The site on this BrnT family toxin from Dyadobacter posed a problem of mixed chemistry. Aliphatic and aromatic side chains, mostly on strands, lay beside loops with exposed backbone, so a binder had to cover greasy surface while finding partners for polar groups. The binder was a nanobody. All structures and effects on binding here were computed, not measured, and may be mistaken.

Target sequence: MIEFEWDQNNIKHVCDDYPERGNTVFGVESVFYDPDFLVTSKRLIRGELRYYAVGVNSLEMVKAVVYTISGTKVRPISCWPANKQTKRYYYENRKN

Starting nanobody: EVQLVESGGGLVQAGGSLRLSCVASGINIKNLLMAWYRQPPGNERDWVATIFREALVYADSVKGRFTVSRDNAKNTLYLQMNSLEPEDTATYYCWDSYNKIWGQGTLVTVSS

Structure prediction before any mutation:
Amino acid sequence: MIEFEWDQNNIKHVCDDYPERGNTVFGVESVFYDPDFLVTSKRLIRGELRYYAVGVNSLEMVKAVVYTISGTKVRPISCWPANKQTKRYYYENRKN
Amino acid sequence: EVQLVESGGGLVQAGGSLRLSCVASGINIKNLLMAWYRQPPGNERDWVATIFREALVYADSVKGRFTVSRDNAKNTLYLQMNSLEPEDTATYYCWDSYNKIWGQGTLVTVSS
């Protein structure tokens, strides 16, 4: 079972600041269990290496996520509905 | 039964290199978050490195010297250790985050 790092700051940004996205802690975590989860890029931002990825949540919705790794925990930073291009990329590269 | 078996430890001179292996059985480590820890004599077990999918993360004390990798065909996790220092002396453990299972450990001794 993947361990996640959540604190007041990333819960606020991921879940509370964008209520129209409908993110819950459980919903965001479920994206990381997608066996077809694809990392699309990585960027160094303010000394922190962030990973950009796409996967499906427990409701079969395609989500883009940004995350970092803190020790042995996954720290979600952002989560939003994948756009048309990103969905196409996901389905074309999915191994099923 | 899930097992993790480390190997590759030994005695090495400062500045030298070793590659540790962790062979997993009873579980497929592809896509799992796996880690290396180390326990210096008389001290607590310290985190060293993590691999999760394409993400590789290192403790500050080993950055630039150690590299974690995985061979999915052999179901094996590796730790390449370069530019070894006496402070790297420890028993090294691999760790499976999914089952929370440790290997038995492999001793690395770095002499000056």

Numbering runs sequentially along each chain rather than by an antibody scheme. Changes always refer to nanobody residues, and each mutant was built on and compared with the best design so far, initially the starting sequence.

F52->S changed a CDR2 ring that lay against the target's I2, F32, I69 and V74. The takeaway was a large predicted loss of binding. No reliable pose emerged, probably because serine was too small and polar to cover that hydrophobic patch.

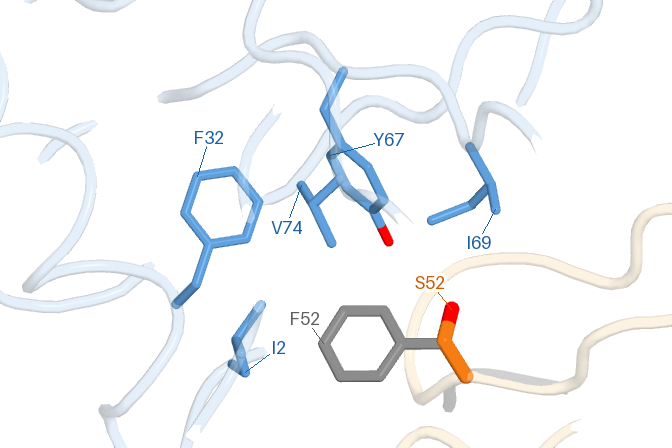
F52->S laid onto the earlier design's pose near target I2, F32, I69 and V74, with the old side chain gray, the new one orange and target residues blue. Here and below, any dashes link polar atoms that lie close in one sampled model; a bond that most other predictions lack is treated as absent in the text.

L33->V + T50->I altered a CDR1 leucine resting on target T72 and a CDR2 threonine hydrogen-bonded to the backbone of target G71. Modelling suggested much poorer binding. The complex could not be placed with confidence. Isoleucine has no hydroxyl for that bond and valine has less reach, but either change could have been responsible.

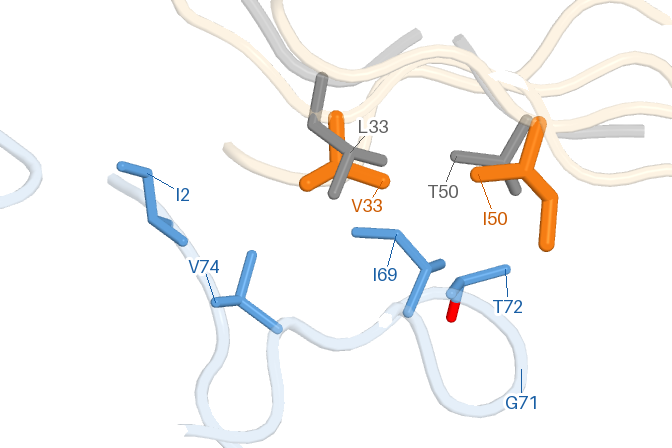
L33->V + T50->I, with target I69, G71 and T72.

W95->H replaced a CDR3 tryptophan that also leaned on target T72. It likely made the nanobody a looser binder, by prediction. Histidine held no consistent contact, suggesting that the smaller, more polar ring could not cover the threonine as the indole had.

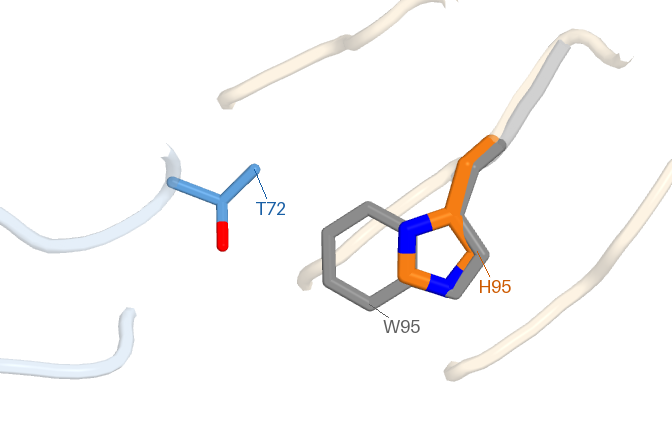
W95->H beside target T72.

A55->G removed a CDR2 methyl group that touched target Y51. If this change were made, binding would probably be about the same. Glycine only grazed the target's Y51 and I69, so the methyl had apparently contributed little.

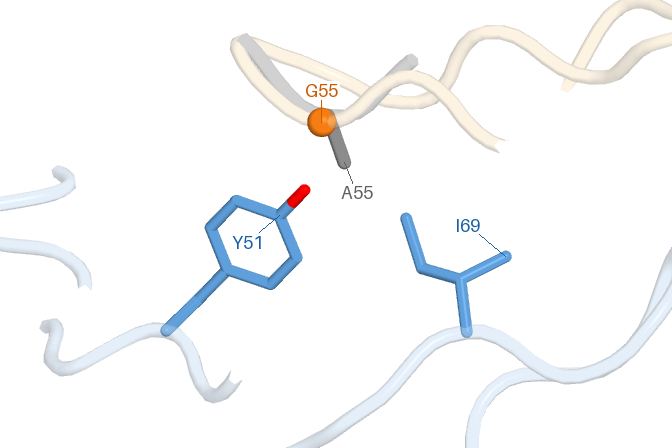
A55->G, with target Y51 and I69.

A55->S added a hydroxyl to that same methyl beside target Y51. Here the prediction was that binding improved, and the mutant became the best design so far. Serine nestled against the target's Y51, Y67 and I69 and hydrogen-bonded to Y67, while binder L56 gained a backbone bond to Y51. Binder F52 traded target V74 for F37, and binder Y98 stopped packing against target M1. A small polar group seemed well matched to tyrosines, which offer both a ring and a hydroxyl.

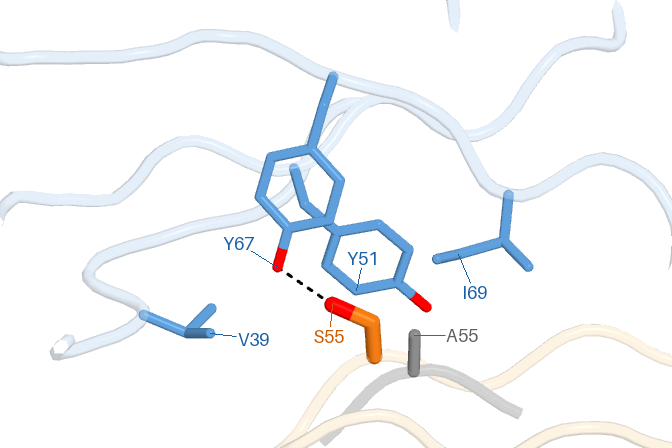
A55->S among target Y51, Y67 and I69.

S55->H + S97->A changed the serine bonded to target Y67 and a CDR3 serine whose backbone paired with that of target M1. The calculation pointed to far weaker binding, and gave no trustworthy pose. Alanine can still make a backbone bond, so I suspected that histidine crowded the tyrosines, although neither change was tested alone.

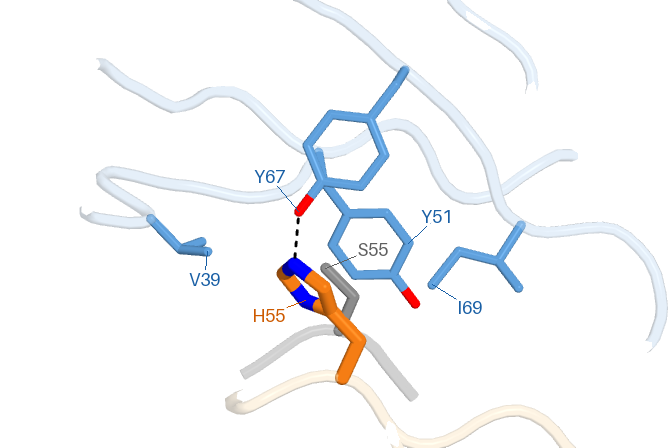
S55->H, with target Y51, Y67 and I69.

F52->W + E54->W enlarged two CDR2 residues, the first then touching the target's I2, F32, F37, Y67 and I69, the second V39. The pair was expected to loosen binding greatly. The tryptophans kept those contacts except I69, but binder R53 lost its bond to the backbone of target F32, and binder S97 and Y98 lost theirs to M1. The added bulk may have shifted the nanobody enough to break them.

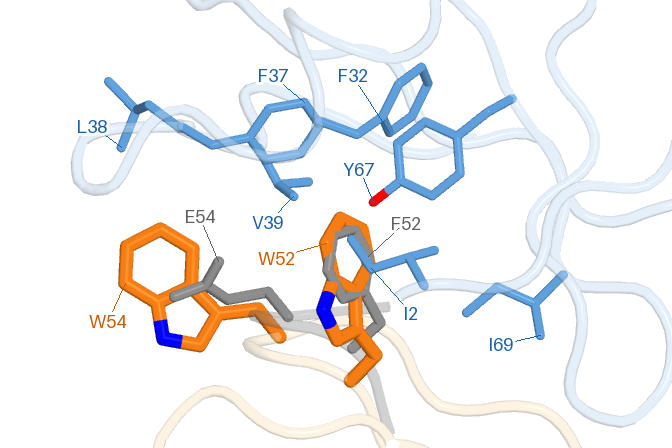
F52->W + E54->W against target I2, F32, F37, V39 and Y67.

L56->E + Y98->N changed CDR2 and CDR3 residues that bonded through their backbones to target Y51 and M1, respectively. With both in place, binding would probably be improved, and both were carried forward. Those bonds survived, and N98 added another to the M1 backbone, although binder S97 lost its own and binder F52 and S55 slipped off target I69. The asparagine amide offered a plausible explanation, but the glutamate may have contributed too.

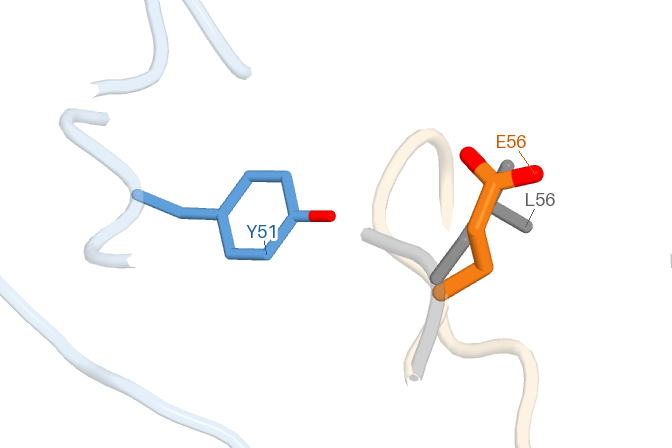
L56->E beside target Y51.

N31->G + R53->H replaced a CDR1 asparagine that brushed target P35 and a CDR2 arginine that lay on target F37 and bonded to the backbones of F32 and D34. The upshot was better predicted binding, making this the best design so far. Glycine had no stable contact, and histidine kept only F37. Binder S97 regained its bond to target M1, and binder K100 exchanged a salt bridge with target E3 for a bond to the M1 backbone. With so much given up, the contacts did not readily explain the gain.

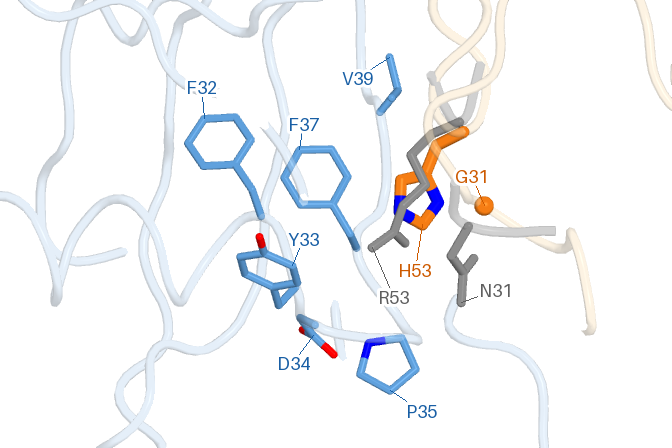
N31->G + R53->H, with target F32, D34, P35 and F37.

F52->L + K100->R changed the ring now covering the target's I2, F32, F37 and Y67, and the CDR3 lysine touching E3 and bonded to M1. Modelling suggested essentially unchanged binding, so neither was kept. Leucine touched only target I69, but binder L33 reached I2 and binder H53 bonded to the F32 backbone, perhaps compensating. Arginine preserved the M1 bond without the E3 contact.

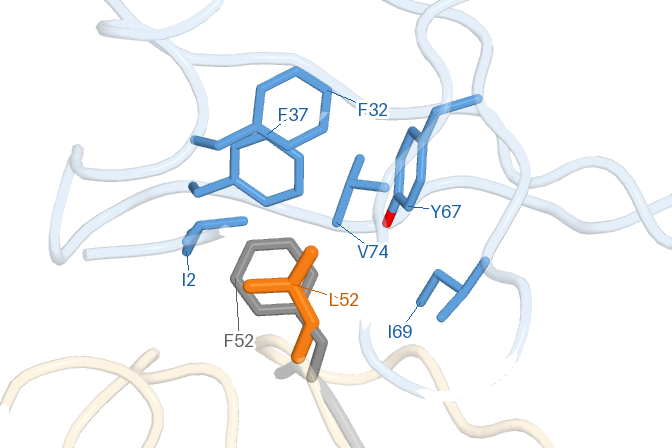
F52->L among target I2, F32, F37, Y67 and I69.

E54->I + E56->W replaced two glutamates, one resting on target V39 and the other backbone-bonded to target Y51. The result was predicted to be a looser binder. Both interactions persisted, and binder F52 picked up target V74, so the contacts gave no clear reason. Removing two charges for hydrophobic groups that found no new partners may have been the cost.

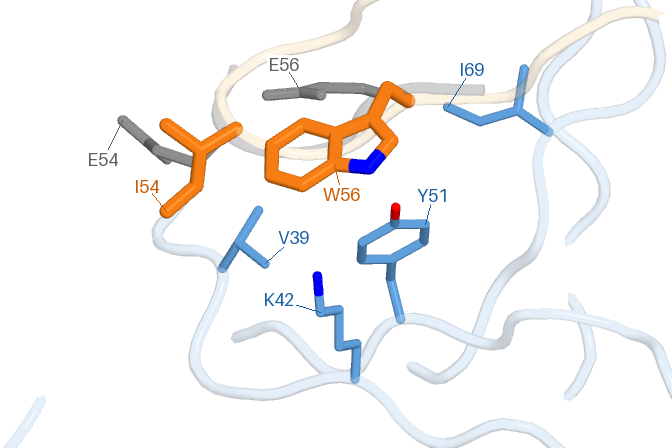
E54->I + E56->W, with target V39, K42 and Y51.

H53->F + S55->Y altered the histidine on target F37 and the serine held by target Y51 and Y67. Were these changes made, binding would probably be badly compromised. Phenylalanine stayed on F37, while tyrosine reached further, hydrogen-bonding to target T68 and the backbones of L49 and I69. However, the bond to Y67 vanished, as did binder E56's bond to Y51 and binder T50's contact with I69. The large ring may have displaced its neighbours, though the phenylalanine could share the blame.

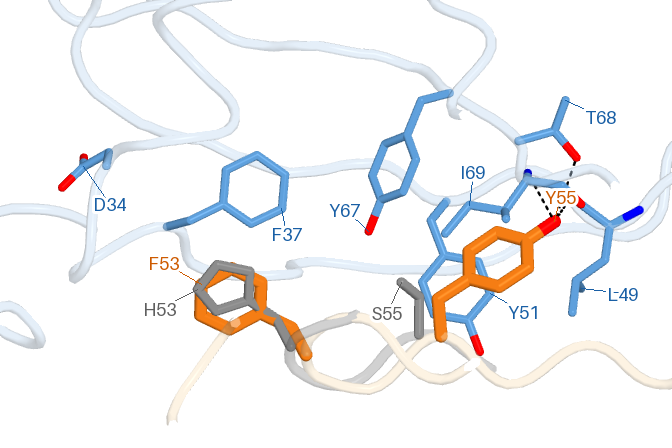
H53->F + S55->Y, with target F37, L49, Y51, Y67, T68 and I69.

S97->G removed the side chain from a residue paired, backbone to backbone, with target M1. The takeaway was that predicted binding held steady, and serine was retained. Glycine lost the bond and merely skimmed the target's M1 and I2. That bond seemed dispensable, perhaps because binder N98 and K100 also held M1.

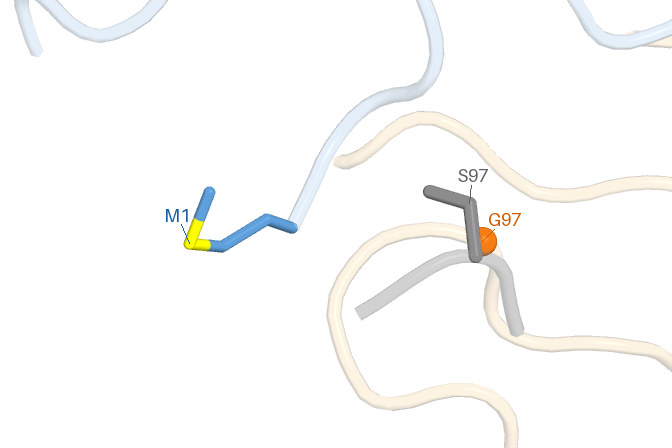
S97->G beside target M1.

F52->L + N98->F changed the ring on the target's I2, F32, F37 and Y67, and the asparagine doubly bonded to M1. The calculation indicated little difference in binding, and the pair was set aside. Leucine again settled on target I69, with the same new contacts from binder L33 and H53. F98 kept only the backbone-to-backbone bond, so the asparagine's extra bond did not appear essential in this setting.

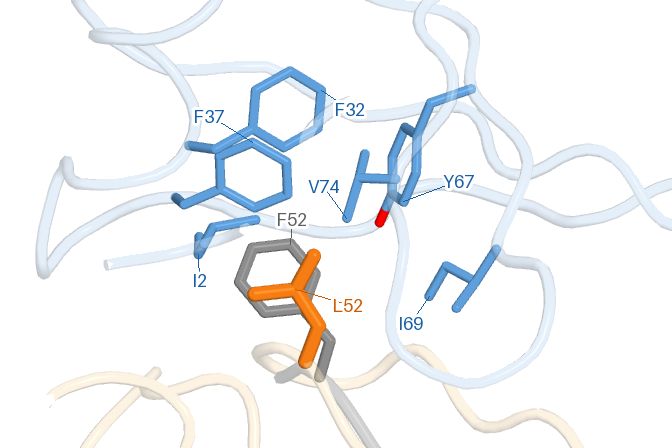
F52->L, with target I2, F32, F37, Y67 and I69.

F52->Y added a hydroxyl to the ring in that same hydrophobic patch. It was predicted to make the nanobody neither tighter nor looser, and phenylalanine stayed. Tyrosine kept all the ring's contacts and bonded to the backbone of target F32. The new bond may only have repaid the cost of taking a hydroxyl out of water.

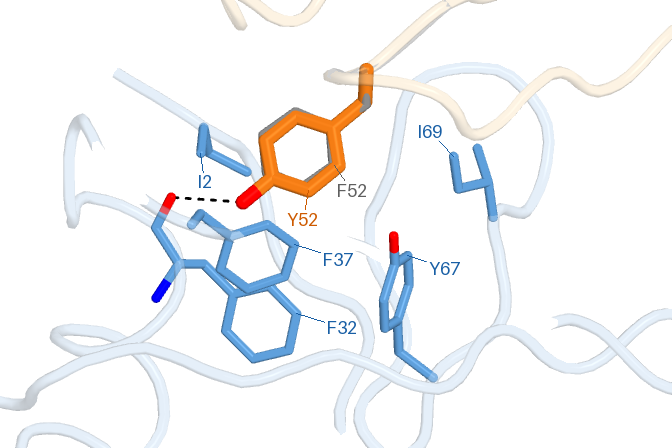
F52->Y against target I2, F32, F37 and Y67.

S55->G removed the side chain that touched target Y51 and hydrogen-bonded to target Y67. With this change, binding would probably suffer. Glycine made only glancing contact with Y51 and I69, and binder F52 shifted from target F37 to V74. Since glycine had earlier matched alanine, serine's advantage most likely came from its hydroxyl.

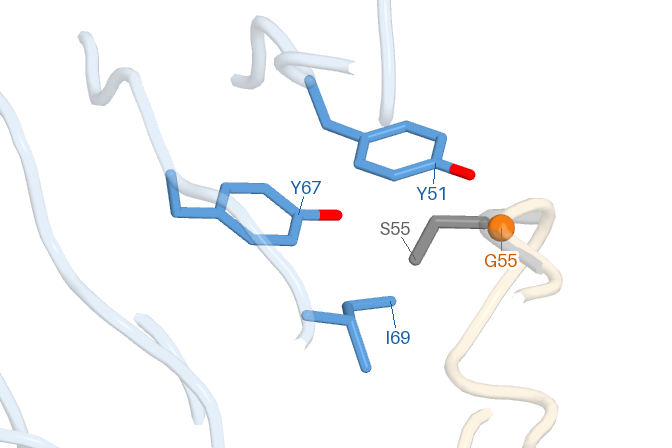
S55->G, with target Y51, Y67 and I69.

T50->N + S97->Y replaced the threonine that touched target I69 and bonded to the G71 backbone, along with the serine paired with target M1. Predicted binding deteriorated sharply, and no dependable pose was found. Asparagine might have missed threonine's bonding geometry, or tyrosine might have been too large beside the target's N-terminus; the pair could not separate these possibilities.

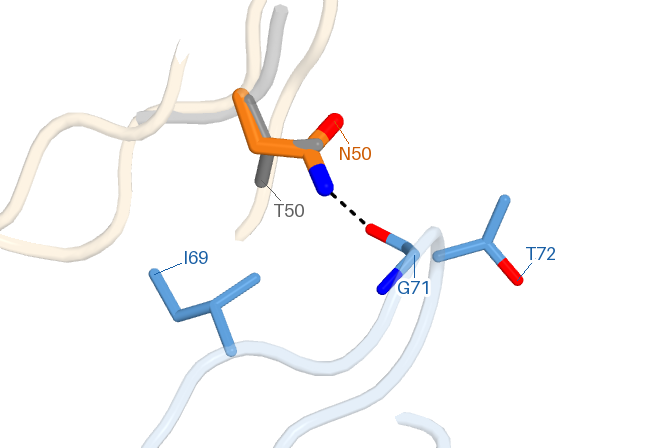
T50->N near target I69, G71 and T72.

S97->R + N98->Y changed adjacent CDR3 residues, both hydrogen-bonded to the backbone of target M1. Modelling suggested far poorer binding. Arginine formed a salt bridge with target E3 and tyrosine lay against M1, but both lost their M1 bonds, as did binder K100. The salt bridge apparently could not replace that network. Because tyrosine at 98 had paired with M1 in earlier designs, arginine was the likelier disruption.

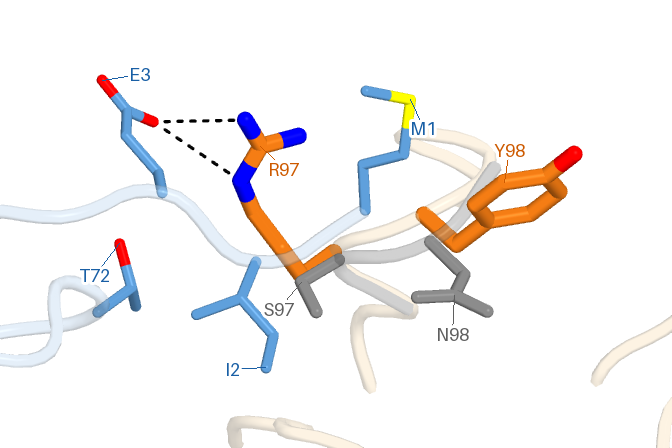
S97->R + N98->Y, with target M1, I2 and E3.

The best design overall carried N31->G + R53->H + A55->S + L56->E + Y98->N. It was predicted to bind far better than the starting nanobody, with a confidently modelled interface.

Final nanobody: EVQLVESGGGLVQAGGSLRLSCVASGINIKGLLMAWYRQPPGNERDWVATIFHESEVYADSVKGRFTVSRDNAKNTLYLQMNSLEPEDTATYYCWDSNNKIWGQGTLVTVSS

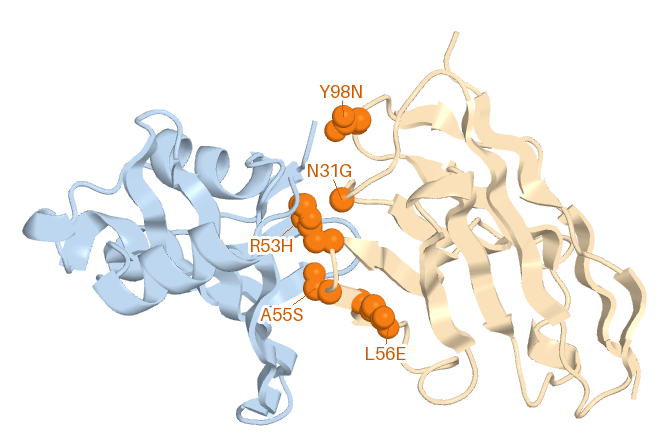
The whole final complex, with the target pale blue, the nanobody pale orange and the side chains that differ from the start as orange spheres.

For this target, the predictions favored a CDR2 with closely fitted side chains. Binder position 52 needed a substantial hydrophobic group for the patch around target I2, F32, F37 and Y67: phenylalanine or tyrosine served, and leucine was tolerated in double mutants. Position 55 did best as serine, bonded to target Y67. The favored design also kept H53 on target F37 and glutamates at 54 and 56.

At the target's G71 and T72 loop, the predictions favored keeping W95 and, less certainly, T50 and L33, alongside the untested framework residues Y37 and W47. In CDR3 they favored hydrogen bonds to the backbone of target M1 over a salt bridge to E3, with serine or glycine at 97 and a residue at 98 that maintained the backbone pairing.

The changes to avoid were serine at 52, histidine at 95 and the loss of the hydroxyl at 55. Tryptophans at 52 and 54, hydrophobic replacements for both glutamates, and large residues at 55 or 97 were also predicted to bind worse, though only ever tested as paired changes.